Client: The target is a DUF2188 domain-containing protein from Halorhodospira: MTPQPHKPRLRTTYRLIIEERDNGWEVVFYDEQGRVQHIGNSHSEIAALRSAYFIARYYHYEHDVLMRTRHGDKQLDIETLMQNRRPS

The starting antibody Fv is: VH: QITLKESGPTLVKPTQTLTLTCTFSGFSFLLPREDFSWIRQPPGKALEWLALILWNDGKYNNPSLKSRLTVTKDTSKNQVVLTMTNMDPVDTATYYCARSFYPHILAYWGQGTLVTVSS VL: DIQMTQSPSSLSTSVGDRVTITCRASQGIGYSTAWYQQKPGKAPKLLIYEEDFLHSGVASRFSGSGSGTDFTFTISSLQPEDVATYFCQQYERPPLTFGQGTKLEIK

Where do they meet?

Consultant: The structures are predicted, and every effect on binding is judged from the modelled interface rather than measured. I mark antibody residues HC or LC for heavy or light chain, numbering each chain sequentially.

LC CDR2 lies along the target strand from His38 to Ser42. A neighbouring target helix presents Arg50 to LC Glu51, and the rings of Phe54 and Tyr58 to HC CDR3. HC CDR1 reaches both strand and helix.

Client: What does HC Leu30 to Tyr do?

Consultant: This CDR1 leucine rests against target Ile39. Predicted binding is essentially unchanged, so leucine stays. Tyrosine meets the same isoleucine, and its extra bulk apparently adds nothing.

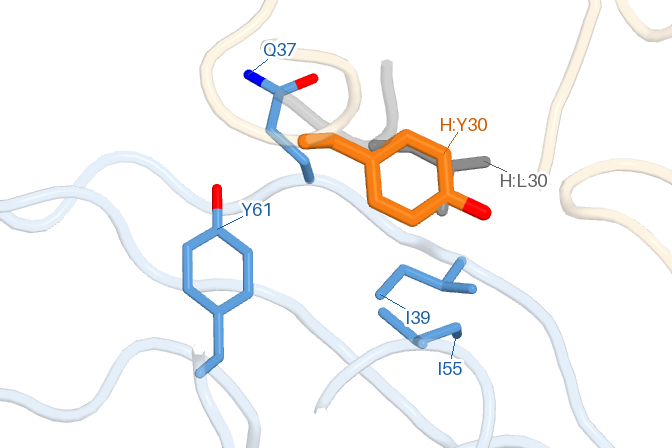
HC Leu30 to Tyr, with the old side chain gray, the new one orange, and target Gln37, Ile39, Ile55 and Tyr61 blue. The close-ups each come from a single predicted structure, whose polar contacts are dashed; the text counts only contacts that most of the models share.

Client: And LC Leu54 to Glu?

Consultant: This CDR2 leucine lies against target Asn41, and their backbones share a hydrogen bond. The mutant scores below the working design. It has no reliable modelled placement, but a charged side chain may be a poor substitute for nonpolar packing beside the strand.

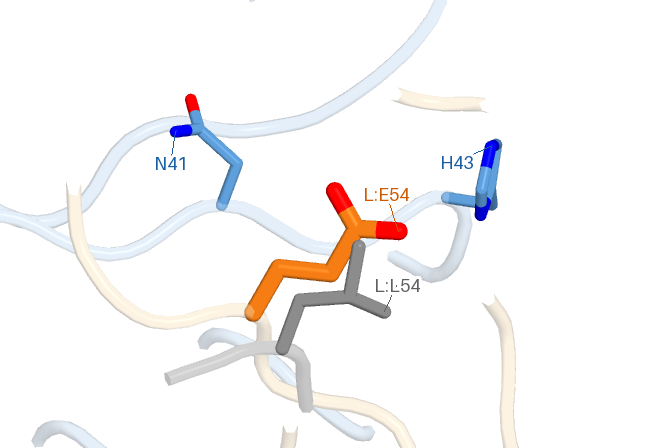
LC Leu54 to Glu, with target Asn41 and His43.

Client: What about LC His55 to Asn?

Consultant: The histidine, also in CDR2, only grazes target Ile39 and Gly40. The prediction comes out about level, and histidine stays. Asparagine brushes target His38 and Ile39, suggesting that neither side chain contributes much.

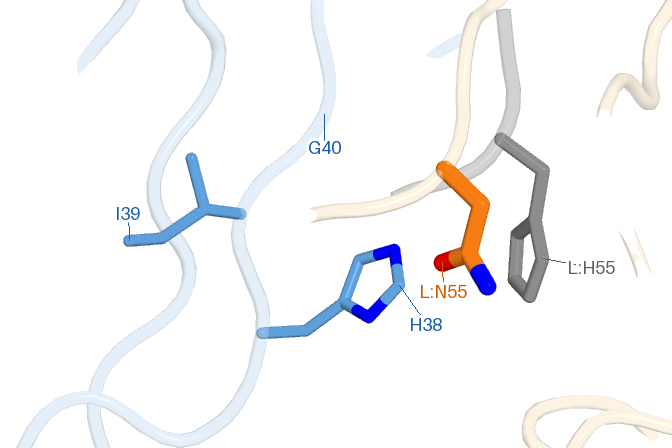
LC His55 to Asn, near target His38, Ile39 and Gly40.

Client: How does LC Phe53 to Val fare?

Consultant: This CDR2 ring sits between target strand residues Val27, Ile39, Gly40 and Asn41 and helix residues Ala48 and Ser51. Predicted affinity decreases sharply. The mutant's position on the target is uncertain; valine is probably too short to bridge strand and helix.

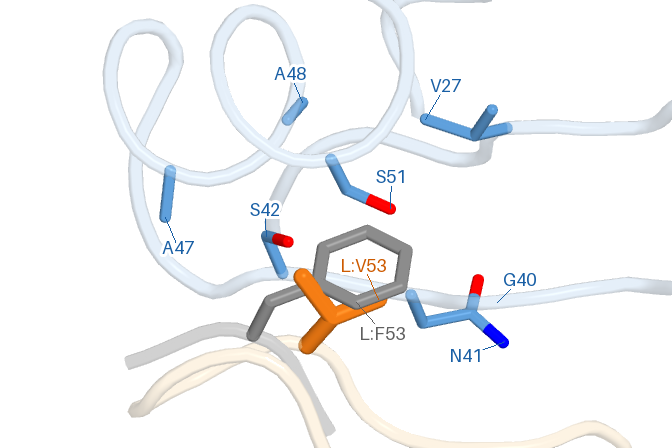
LC Phe53 to Val, among target Val27, Gly40, Asn41, Ala48 and Ser51.

Client: What happens with HC Leu54 to Ile?

Consultant: This CDR2 leucine has no consistent target contact. The mutant scores about the same and is not kept. Isoleucine also stays clear of the target. Elsewhere, hydrogen bonds to target His60 and Arg50 appear while HC Ile105 leaves target Phe54, with no evident net benefit.

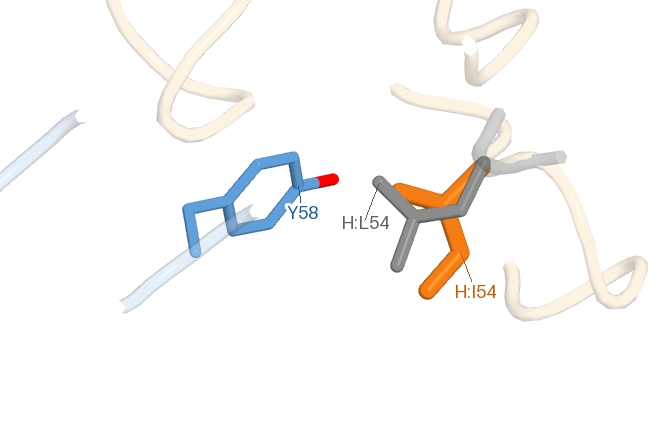
HC Leu54 to Ile, with target Tyr58.

Client: And HC Arg33 to Gln?

Consultant: The CDR1 arginine leans on target Tyr58 and Tyr59 and hydrogen bonds to the former's backbone. Predicted binding holds steady, and arginine stays. Glutamine only skims target Tyr58, while LC Glu50 gains a backbone hydrogen bond to target Arg50. The arginine's contacts seem dispensable.

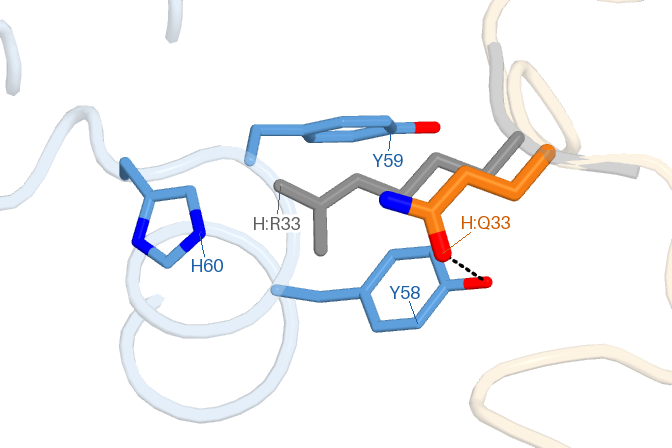
HC Arg33 to Gln, beside target Tyr58, Tyr59 and His60.

Client: What about HC Pro103 to Thr?

Consultant: This CDR3 proline sits against target Tyr58. The modelled interface improves greatly, and the mutant becomes the working design. Threonine itself makes no consistent contact, but LC Asp52 now touches target His43 and hydrogen bonds to its side chain and backbone. Some packing against target Ile39, Ala48 and Tyr59 is lost. Removing proline's backbone constraint may let the antibody settle differently.

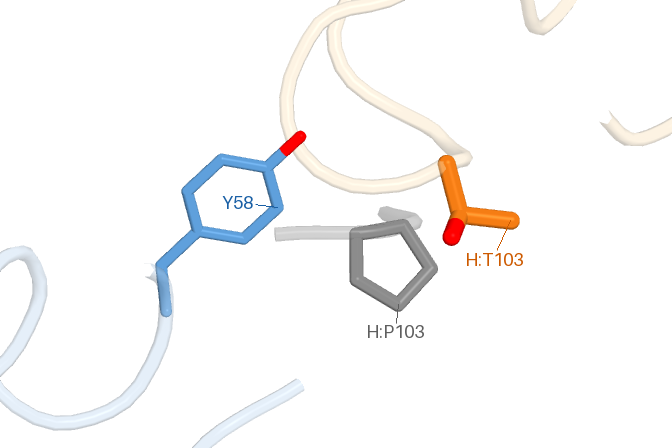
HC Pro103 to Thr, with target Tyr58.

Client: How does LC Asp52 to His compare?

Consultant: Besides engaging target His43, this CDR2 aspartate makes a backbone hydrogen bond to target Ser42. The mutant comes out far behind in the prediction. No dependable binding geometry emerges; the bulkier ring probably cannot replace a small, negatively charged hydrogen bond acceptor.

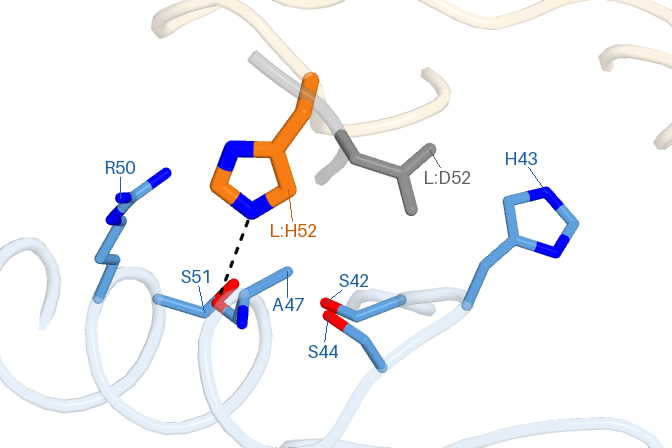
LC Asp52 to His, near target Ser42, His43, Ser44 and Arg50.

Client: And LC Glu50 to Ser?

Consultant: In the working design, this CDR2 glutamate lies against target Phe54. Predicted binding is greatly reduced. Serine makes a backbone hydrogen bond to target Arg50 but gives up that packing, and LC Asp52 loses its hydrogen bonds to target His43. Glutamate's length or charge may help position the whole loop.

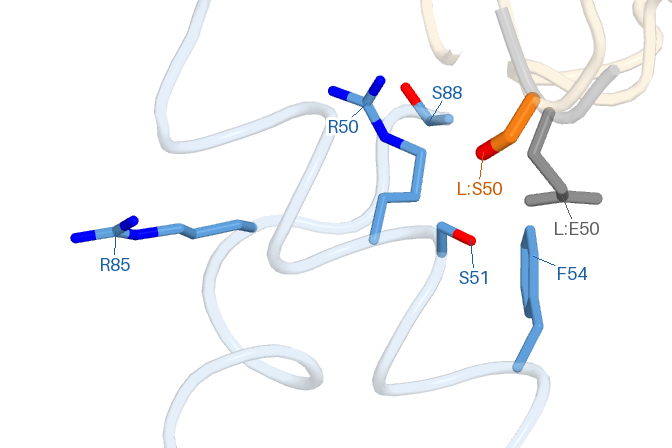
LC Glu50 to Ser, with target Arg50, Ser51, Phe54 and Arg85.

Client: What does LC Tyr49 to Asp do?

Consultant: This framework tyrosine, just before CDR2, makes only glancing contact with target Phe54. The mutant scores far below the working design and cannot be placed reliably. So light a contact does not explain the loss; perhaps the ring supports CDR2, or a charge is poorly tolerated here.

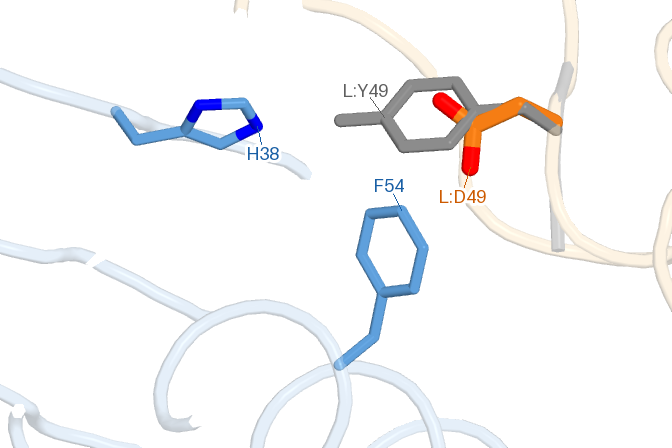
LC Tyr49 to Asp, overlaid on the working design's pose, with target His38 and Phe54.

Client: What about LC Gly30 to Leu?

Consultant: This CDR1 glycine has no regular partner on the target. Predicted affinity is about the same, so glycine stays. Leucine reaches target Pro87 and the antibody shifts, bringing HC Leu31 onto the target but breaking the salt bridge between LC Glu51 and target Arg50, among other contacts. Gains and losses seem to cancel.

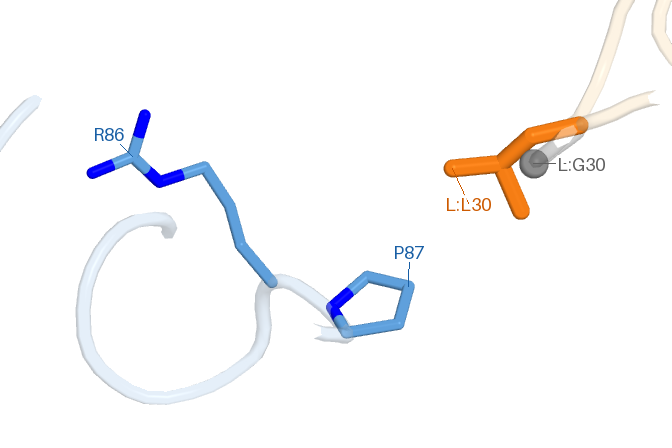
LC Gly30 to Leu, near target Arg86 and Pro87.

Client: How does LC Asp52 to Asn fare?

Consultant: The aspartate hydrogen bonds to target Ser42 and His43. The modelled interface deteriorates severely, leaving no trustworthy arrangement to inspect. Asparagine is nearly the same size but neutral, with a donor replacing one acceptor, which suggests the carboxylate itself matters.

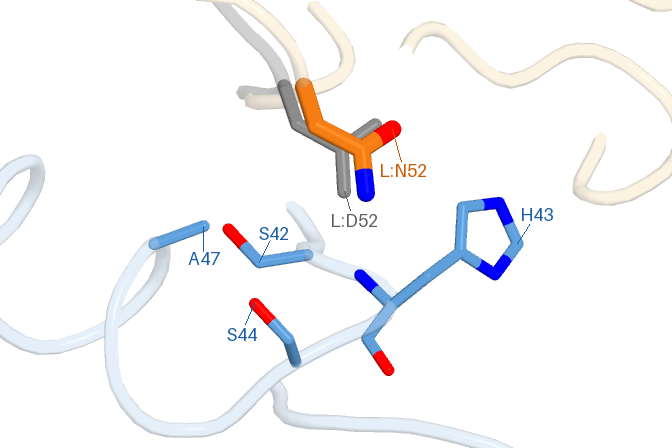
LC Asp52 to Asn, with target Ser42, His43, Ser44 and Ala47.

Client: And LC Leu54 to Tyr?

Consultant: Leucine now touches target His43 and still pairs with the backbone of target Asn41. Predicted affinity decreases. Tyrosine keeps that bond and spreads across target Asn41, Ser42 and His43, while HC Phe29 loses contact with target Arg35. The contacts give no clear explanation, though leucine's smaller shape may fit better.

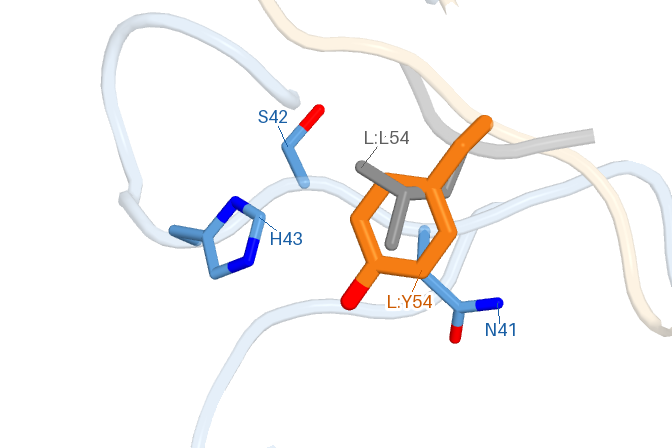
LC Leu54 to Tyr, beside target Asn41, Ser42 and His43.

Client: What happens with HC Phe29 to Gly?

Consultant: This CDR1 ring rests on target Arg35. Predicted binding is improved, and the mutation joins the working design. Glycine merely grazes target Gln37; elsewhere, HC Tyr102 gains a hydrogen bond to target Arg57 and LC Phe53 leaves target Asn41. The benefit is probably indirect, perhaps from a less bulky, more flexible loop.

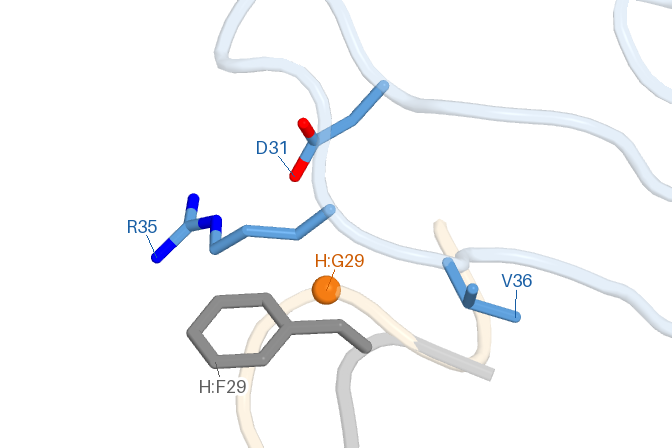
HC Phe29 to Gly, near target Asp31, Arg35 and Val36.

Client: What about HC Tyr102 to Asp?

Consultant: Along with that bond to target Arg57, this CDR3 tyrosine nestles against target Phe54 and Tyr58. The prediction puts the mutant far behind, with no settled placement. A short, charged side chain likely cannot cover this aromatic patch.

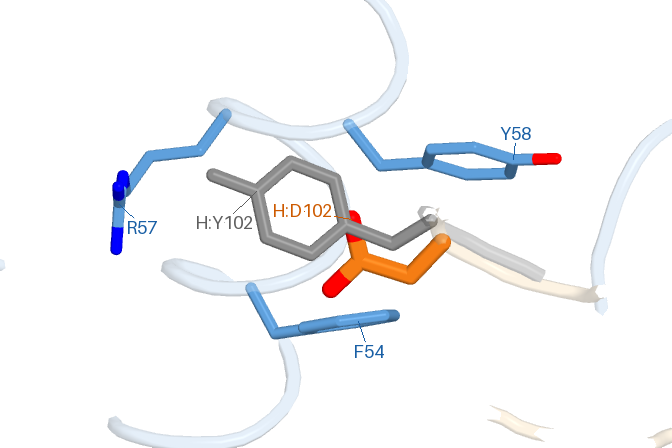
HC Tyr102 to Asp, overlaid on the working design's pose, with target Phe54, Arg57 and Tyr58.

Client: And LC Leu54 to Phe?

Consultant: Leucine touches target Asn41 and His43, with its backbone bond intact. The mutant scores below the working design. Phenylalanine keeps these contacts and adds target Ser42, while HC contacts along the helix rearrange and the bond to target Arg57 disappears. With glutamate and tyrosine also behind, a medium-sized aliphatic side chain seems preferred.

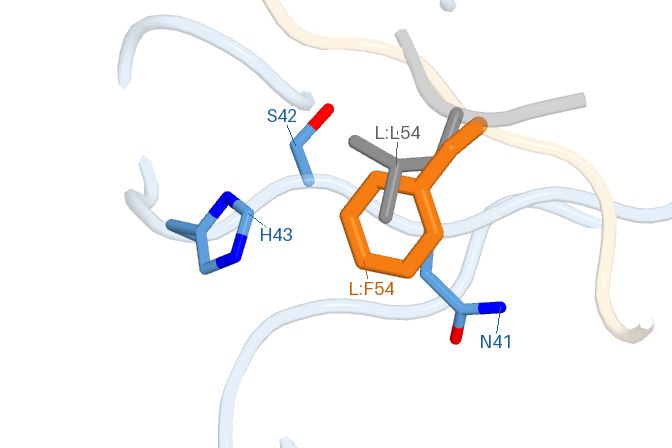
LC Leu54 to Phe, with target Asn41, Ser42 and His43.

Client: How does LC Asp52 to Ser compare?

Consultant: The aspartate still holds target Ser42 and His43 through hydrogen bonds. Predicted affinity decreases steeply, and the binding geometry becomes uncertain. Serine, asparagine and histidine differ in size but all lack the negative charge, the likeliest common cause.

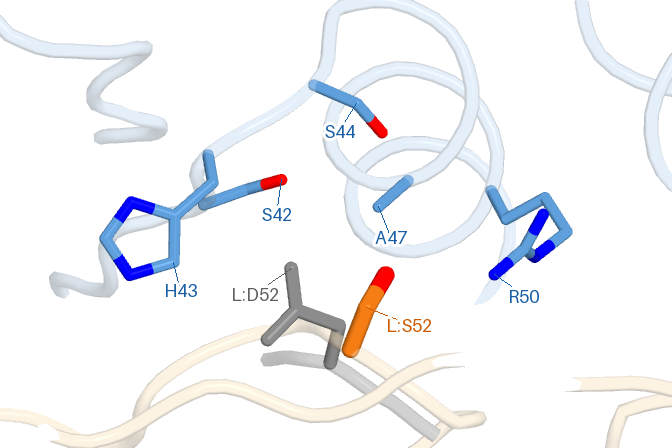
LC Asp52 to Ser, near target Ser42, His43, Ser44 and Arg50.

Client: What does HC Tyr102 to Phe do?

Consultant: The tyrosine contacts target Phe54 and Tyr58 and hydrogen bonds to target Arg57. The mutant comes out ahead in the prediction and becomes the working design. The antibody shifts, and phenylalanine, lacking that bond, sits among target His38, Phe54, Ile55, Tyr58 and Tyr59. HC Thr103 gains a hydrogen bond to target Tyr58, and LC Tyr31 one to target Arg50, while HC Pro32 and HC Phe101 lose helix contacts. Without its hydroxyl, the ring probably enters this largely nonpolar patch more easily.

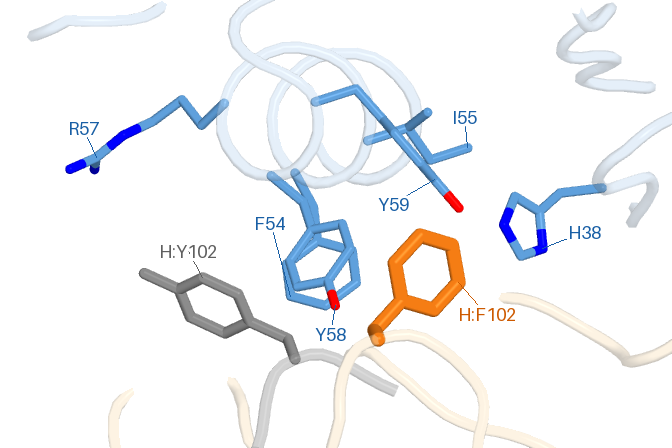
HC Tyr102 to Phe, among target His38, Phe54, Ile55, Arg57, Tyr58 and Tyr59.

Client: Which design is best overall?

Consultant: The one combining HC Pro103 to Thr, HC Phe29 to Gly and HC Tyr102 to Phe. It scores far above the start, and its interface is predicted with confidence. Its sequence is: VH: QITLKESGPTLVKPTQTLTLTCTFSGFSGLLPREDFSWIRQPPGKALEWLALILWNDGKYNNPSLKSRLTVTKDTSKNQVVLTMTNMDPVDTATYYCARSFFTHILAYWGQGTLVTVSS VL: DIQMTQSPSSLSTSVGDRVTITCRASQGIGYSTAWYQQKPGKAPKLLIYEEDFLHSGVASRFSGSGSGTDFTFTISSLQPEDVATYFCQQYERPPLTFGQGTKLEIK

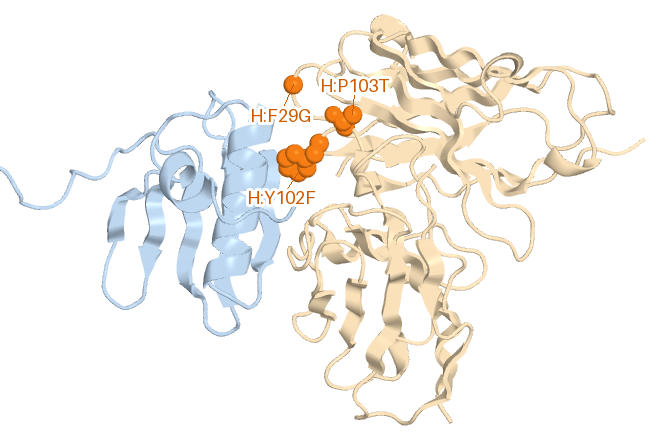
The whole final complex, with the target pale blue, the binder pale orange and side chains that differ from the start as orange spheres.

Client: So what does this target want from a binder?

Consultant: The predictions favor two anchors. One is LC CDR2 along the target strand: a large hydrophobic ring at LC Phe53 between strand and helix, a carboxylate at LC Asp52 facing target His43, and aliphatic LC Leu54, whose backbone pairs with target Asn41. LC Glu50 and LC Tyr49 are worth keeping despite their modest contacts.

The other is HC CDR3 against target Phe54, Ile55, Tyr58 and Tyr59. Here the predictions favor an aromatic ring at HC position 102, with phenylalanine ahead of tyrosine, followed by threonine rather than proline. Nearby HC CDR1 is more forgiving, and glycine is preferred to phenylalanine at HC position 29.

For predicted binding, avoid neutralizing LC Asp52, shrinking LC Phe53 or LC Glu50, replacing the rings at LC position 49 or HC position 102 with aspartate, and putting glutamate or an aromatic ring at LC position 54, even though a ring there touches more of the target.